A nanobody against an LpdD-like chaperone-like domain

The nanobody covered a largely helical surface of an LpdD-like chaperone-like domain-containing protein from Bacillaceae, where aromatic and aliphatic side chains lay among charged and polar ones. All structures and outcomes described here, including any effect on binding, were predicted by computation and not measured.

Target sequence: MVKCEITRVGEDDLILVTGGTKPHIGAIVLCTWDGIQAHVVSHGLPHHKEEKLYIELAQLWCTTFKKNVVLTGGIHIDNATKEDIEMLVNKTWESFFLLMANNKVSIIK

Starting nanobody: QVQLQESGGGLVQPGGSLRLSCAASGTSFLSNSVGWYRQAPGKERELVASINRDGIILYAESVEGRFTISRDNVKNTLYLQMNSLKPEDTAMYYCRDFRRSSWGQGTQVTVSS

Folding the sequences together gives this model.
Amino acid sequence: MVKCEITRVGEDDLILVTGGTKPHIGAIVLCTWDGIQAHVVSHGLPHHKEEKLYIELAQLWCTTFKKNVVLTGGIHIDNATKEDIEMLVNKTWESFFLLMANNKVSIIK
Amino acid sequence: QVQLQESGGGLVQPGGSLRLSCAASGTSFLSNSVGWYRQAPGKERELVASINRDGIILYAESVEGRFTISRDNVKNTLYLQMNSLKPEDTAMYYCRDFRRSSWGQGTQVTVSS
Repeated sequence: MVKCEITRVGEDDLILVTGGTKPHIGAIVLCTWDGIQAHVVSHGLPHHKEEKLYIELAQLWCTTFKKNVVLTGGIHIDNATKEDIEMLVNKTWESFFLLMANNKVSIIK
Repeated sequence: QVQLQESGGGLVQPGGSLRLSCAASGTSFLSNSVGWYRQAPGKERELVASINRDGIILYAESVEGRFTISRDNVKNTLYLQMNSLKPEDTAMYYCRDFRRSSWGQGTQVTVSS
């Protein structure tokens, strides 16, 4: 239901996070690592739930791997209930943590 | 409805240890991704450690090798064992259930001589 895909752009990462019934772009986040801390720039479309979540995901990636990252995509469910939203947020984190774990294994080798 | 309660914080000297606990009611911790965050004064809240439903664990680089996340399936309790504590570990520590976007009230950890 939620999918995280990564593309390497040199030493930087591009992450596409999509879910729900109709994929679209709902937010974009750039997080850059300056050697000490992460810096965030973002833009969200009118469905701003993705923006806050996507900022958190991008910041975590950037600070964990000390890499620049662009994170974008969108999550859409028509007529979402509170429970639907909570489940999507949980599935997003589950998918993202798996992507992070796989990336950490790649770094170790 | 999930209720989260952290405990185990306190004042400790550098090099000391603390064990944080997070008790949950209203849901099974074991079926969700759960974790510990911390927030130092003037800083954003940051992930310290997480464990997913399959047992895959992530640590922040700043704590790896010193902190251990675990959970007790019988007690429905999440733990953070913190060893070799440093002044920079001083923060309010929160547990989080990612499925519900639920937070606890936090427990203060202060590391100072």

Residues are numbered sequentially along each chain, not by an antibody scheme. At the start, binder Phe98 lay against target Trp93 and Phe97, while binder Ser33, Ser50 and Leu58 also met Phe97. Binder Glu64, Arg96 and Arg100 formed salt bridges with target Lys104, Glu56 and Glu86, respectively. Every swap was made in the binder, and each mutant was compared with the template, the best design up to that point.

1. Phenylalanine 98 to asparagine with arginine 99 to leucine, both in CDR3, ranked worse. In the template, Phe98 had touched target Trp93 and Phe97, and Arg99 had touched target Asn90. The mutant could not be placed reliably on the target, and the two swaps could not be judged separately.

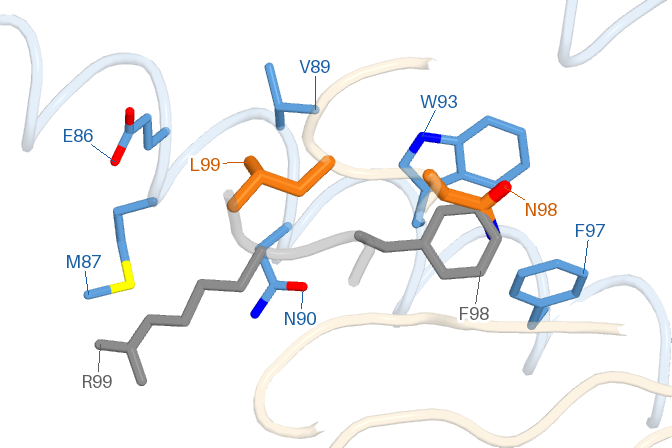
The Phe98-to-Asn and Arg99-to-Leu swaps near target Asn90, Trp93 and Phe97, with old side chains gray, new ones orange and target residues blue. Throughout, dashed lines are the polar contacts of just the one model drawn; some don't hold up in repeat predictions, and the text doesn't count them.

2. Leucine 58 to isoleucine, in CDR2, left the ranking about the same. Leucine had reached target Phe97 and Met100, whereas its isomer reached only Met100. The lost contact apparently mattered little, and the template was retained.

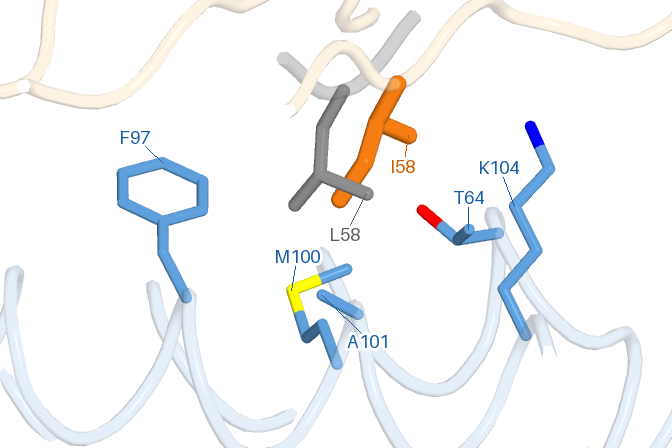
Leu58 to Ile, with target Phe97 and Met100.

3. With arginine 96 to serine, in CDR3, the mutant ranked worse. Arginine had formed a salt bridge with target Glu56, which a short, neutral serine cannot do. That loss was a plausible cause, although the mutant's position on the target was uncertain.

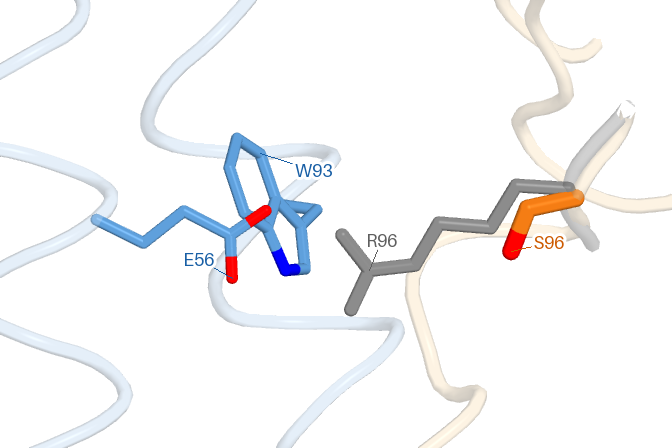
Arg96 to Ser, laid onto the template's pose, with target Glu56 and Trp93.

4. Phenylalanine 98 to glutamate ranked far worse. No dependable binding geometry emerged. The ring had rested against target Trp93 and Phe97, and a carboxylate there would probably have shed water without gaining a compensating partner.

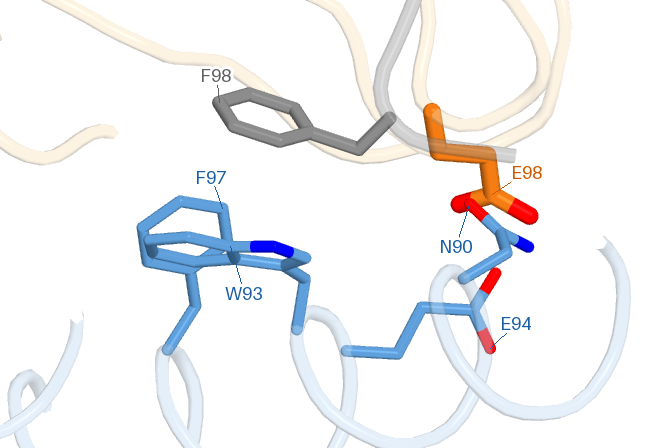
Phe98 to Glu, laid onto the template's pose, with target Trp93, Glu94 and Phe97.

5. Phenylalanine 98 to arginine also ranked far worse, again without a trustworthy model of the complex. Since both signs of charge had fared badly, the likely difficulty was charge itself beside the target's two aromatic rings.

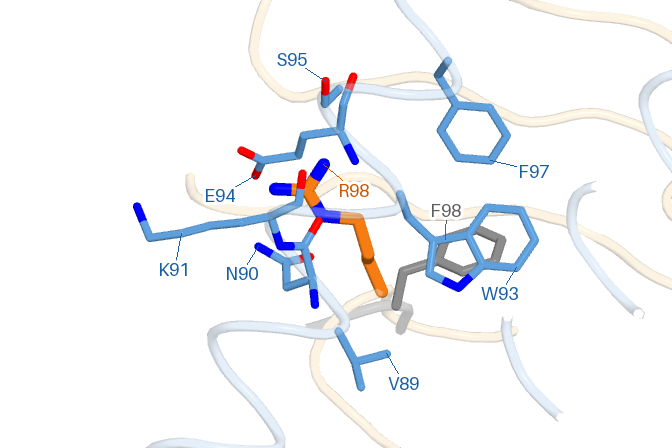
Phe98 to Arg, laid onto the template's pose, with target Trp93, Glu94 and Phe97.

6. Serine 33 to valine, in CDR1, ranked far better and became the template. Serine had touched target Phe97, and valine touched both Phe97 and Glu94. Its compact, nonpolar branch probably suited the ring better than a hydroxyl did. The nanobody also shifted, bringing its Asn32 against target Glu94 and its Asn52 and Ile56 against Phe97. Binder Phe98 left Phe97, and binder Arg100 lost its salt bridge with Glu86.

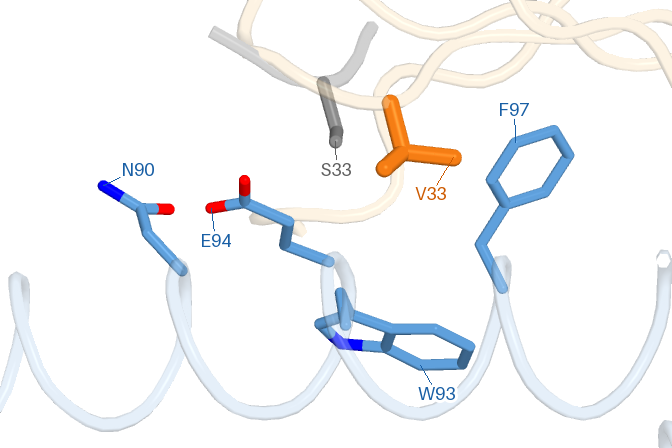
Ser33 to Val, with target Trp93, Glu94 and Phe97.

7. The pairing of leucine 58 to lysine with phenylalanine 98 to methionine ranked far worse. Leu58 had lain against target Met100 and Lys104, while Phe98 had contacted target Trp93 and hydrogen-bonded to it through the backbone. The mutant had no reliable placement. Repulsion between the new lysine and Lys104 was possible, but neither swap was tested alone.

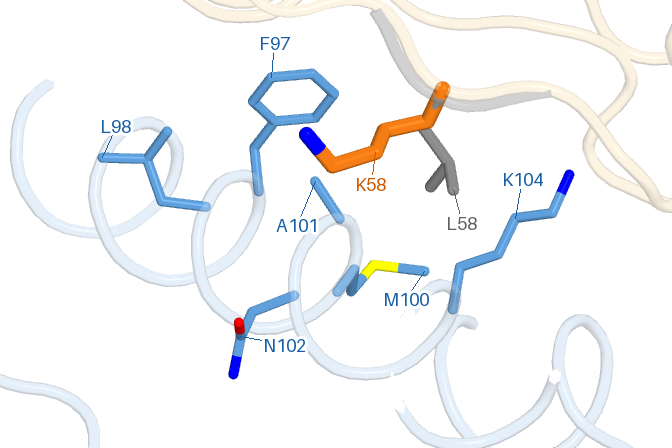
Leu58 to Lys, laid onto the template's pose, with target Met100 and Lys104.

8. Isoleucine 51 to tyrosine, in CDR2, ranked about the same and was not kept. Isoleucine had only grazed target Phe97, and tyrosine made no lasting contact. The nanobody moved, gaining hydrogen bonds from its Val33 backbone to target Asn90 and from its Asn52 to the Glu94 backbone, plus a contact between its Leu47 and Phe97. Binder Asn32, Ile56 and Leu58 lost contacts with Glu94, Phe97 and Lys104, respectively, so gains and losses may have cancelled.

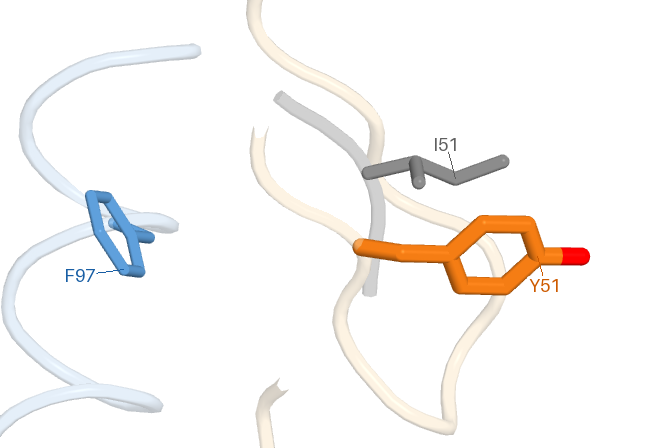
Ile51 to Tyr, with target Phe97.

9. After valine 33 to tyrosine, the mutant ranked far worse. Tyrosine still met target Glu94 and Phe97, and binder Phe98 regained Phe97. However, binder Asn32 lost Glu94, and binder Asn52 and Ile56 lost Phe97. The large ring probably held these neighbours away from the helix.

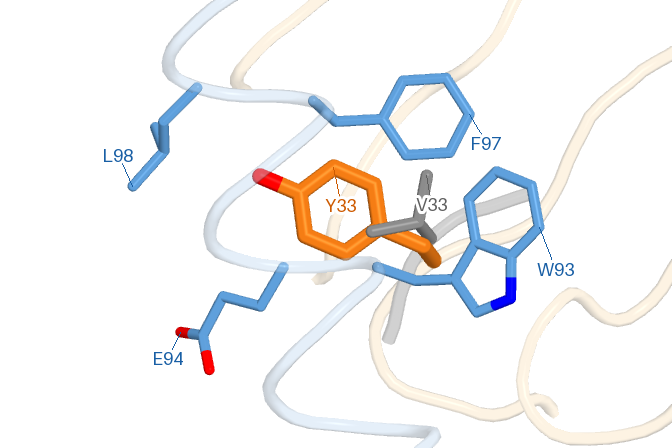
Val33 to Tyr, with target Glu94 and Phe97.

10. Phenylalanine 98 to asparagine, this time alone, ranked better and joined Val33 in the template. Asparagine stayed against target Trp93, although the backbone hydrogen bond was not seen, so the contacts did not explain the gain. With Val33 present, the phenylalanine had no longer reached Phe97 and may have become dispensable. The first mutant had carried the same swap, but alongside Ser33 and Leu99.

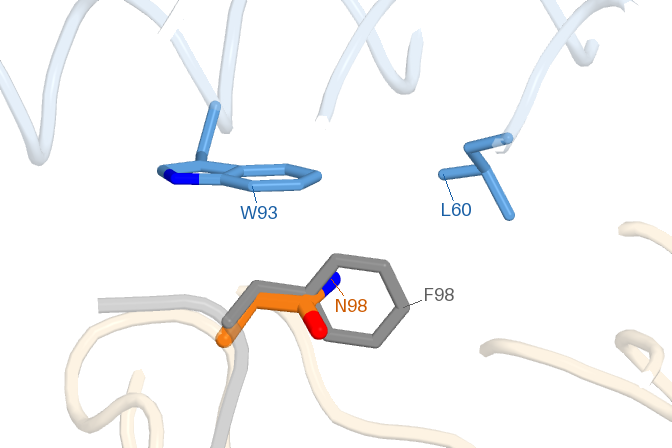
Phe98 to Asn, with target Leu60 and Trp93.

11. Valine 33 to alanine together with arginine 96 to lysine ranked far worse. Valine had contacted target Glu94 and Phe97, and arginine had paired with target Glu56. Alanine offers less nonpolar surface, and lysine keeps the charge with less reach. Either might have mattered, and the mutant's geometry was too uncertain to tell.

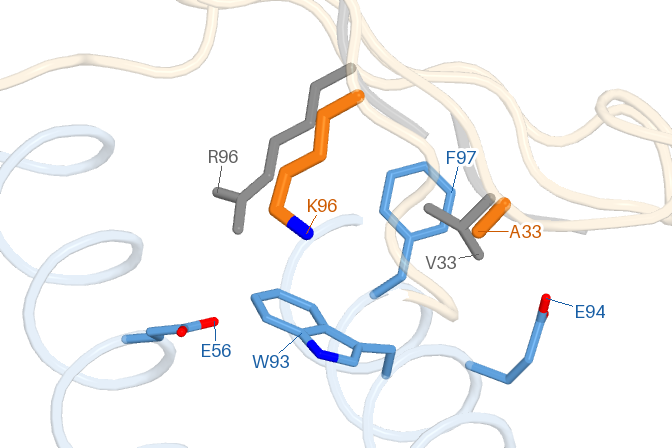
Val33 to Ala and Arg96 to Lys, with target Glu56, Glu94 and Phe97.

12. Leucine 58 to isoleucine, repeated on the newer template, ranked about level with it. Leucine had touched target Met100 and Lys104, while isoleucine touched Phe97, Met100 and Ala101. Either hydrophobic shape seemed adequate, and leucine stayed.

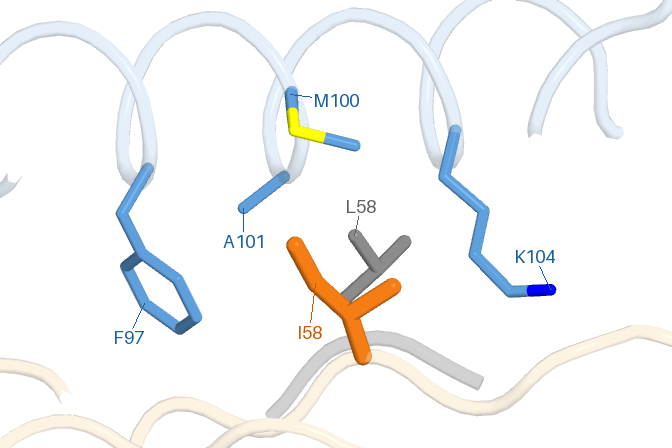
Leu58 to Ile, with target Phe97, Met100, Ala101 and Lys104.

13. Leucine 30 to lysine, in CDR1, made no clear difference to the ranking and was not adopted. Neither side chain held a contact with the target. Binder Val33 gained target Trp93 and binder Arg53 gained target Glu94, without evident benefit.

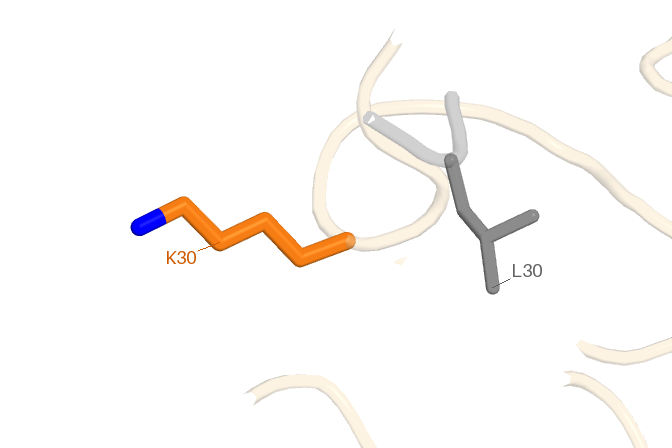
Leu30 to Lys, with the old binder laid onto the new pose and no target residue near enough to draw.

14. Leucine 30 to lysine combined with arginine 99 to asparagine ranked better, and both swaps entered the template. Arginine had merely touched target Asn90, whereas asparagine hydrogen-bonded to it and also lay against Trp93. Lys30 remained out of contact, and the gains at binder Val33 and Arg53 recurred. Since Lys30 alone had been neutral, the improvement most likely came from Asn99, whose short amide could pair with the target's own.

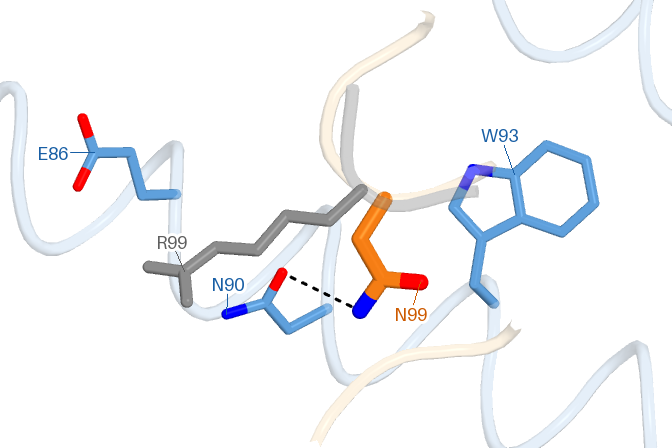
Arg99 to Asn, with target Asn90 and Trp93.

15. Asparagine 99 to lysine ranked worse. Lysine touched target Asn90 but gave up both the hydrogen bond and the Trp93 contact. Like the original arginine, a long cationic side chain seemed to fit here less well than a short amide.

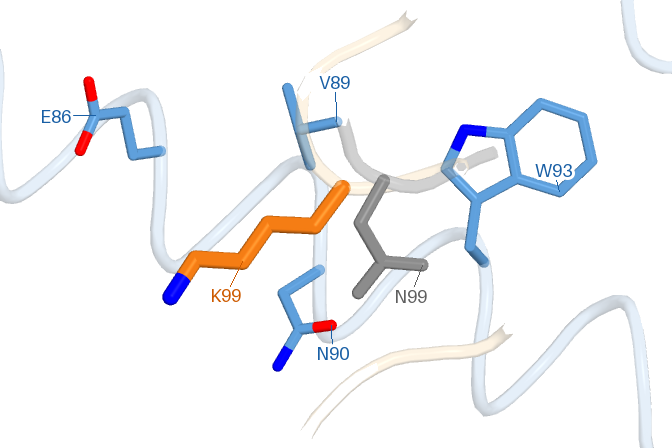
Asn99 to Lys, with target Asn90 and Trp93.

16. For isoleucine 56 to leucine, in CDR2, the ranking was essentially unchanged. Leucine preserved the contact with target Phe97 and added Ala101. Aliphatic side chains of this size appeared interchangeable, and isoleucine remained.

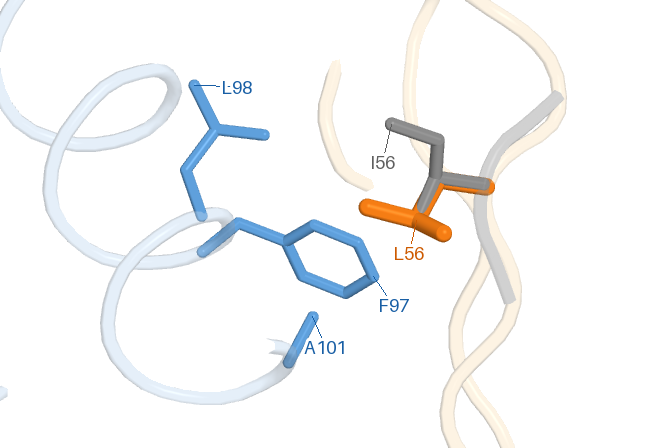
Ile56 to Leu, with target Phe97 and Ala101.

17. Arginine 53 to proline in CDR2, with serine 101 to alanine in CDR3, ranked about the same and was set aside. Arginine had rested against target Glu94 and serine had brushed target Glu56, but neither replacement held a contact. Binder Asn52 lost its hydrogen bond to Glu94, while binder Asp54 no longer sat close to that like charge. Relief of repulsion may have offset the losses.

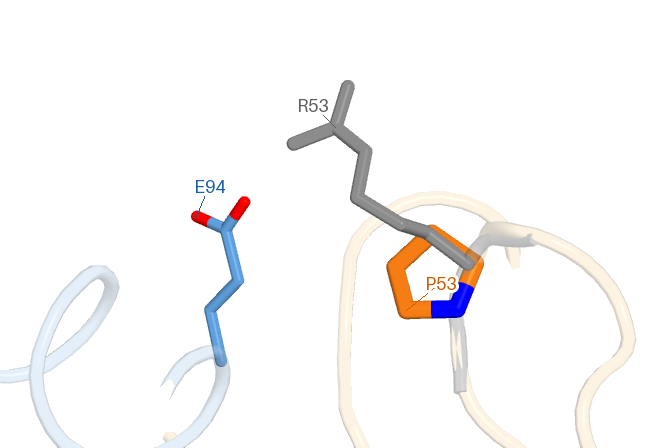
Arg53 to Pro, with target Glu94.

18. Isoleucine 56 to tryptophan ranked worse. The indole still touched target Phe97, but framework Glu44 of the binder lost its contact and backbone hydrogen bond with target Ala38. The added bulk may have tilted the nanobody enough to loosen this distant edge.

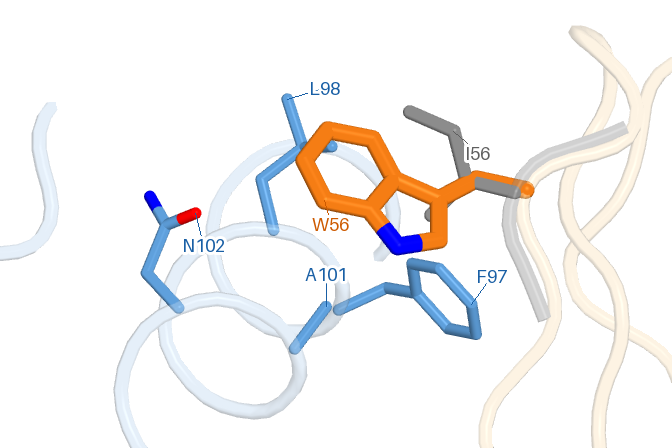
Ile56 to Trp, with target Phe97 and Ala101.

The best design overall was the fourteenth mutant, which carried Lys30, Val33, Asn98 and Asn99. It ranked far better than the starting nanobody, and its interface was predicted with confidence.

Final nanobody: QVQLQESGGGLVQPGGSLRLSCAASGTSFKSNVVGWYRQAPGKERELVASINRDGIILYAESVEGRFTISRDNVKNTLYLQMNSLKPEDTAMYYCRDNNRSSWGQGTQVTVSS

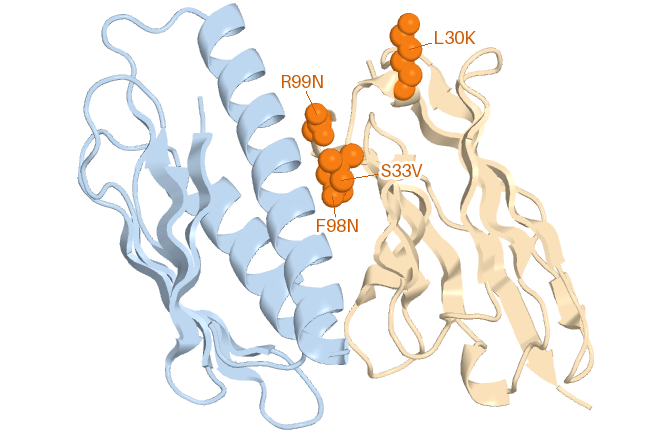
The whole final complex, with the target pale blue, the binder pale orange and side chains that differ from the start as orange spheres.

The predictions favored a binder that closely surrounded target Trp93 and Phe97. Binder Val33 met both rings, and Ser50, Asn52, Ile56 and Leu58 gathered around Phe97. Position 33 did best with a compact, branched nonpolar side chain, while positions 56 and 58 accepted either leucine or isoleucine. In CDR3, neutral amides were preferred on the Val33 background: Asn98 lay against Trp93, with a backbone hydrogen bond to it in the final model, and Asn99 hydrogen-bonded to target Asn90. Arginine at 96, paired with target Glu56, appeared worth keeping. Around this centre, binder Tyr37 and Leu47 covered target Leu60, binder Glu44 met Gln37 and Ala38, and binder Glu64 paired with Lys104, although no swap tested these positions.

The predictions disfavored large aromatic rings at binder positions 33 and 56, charge of either sign at 98 on the starting background, long cationic side chains at 99, and removal of the positive charge at 96.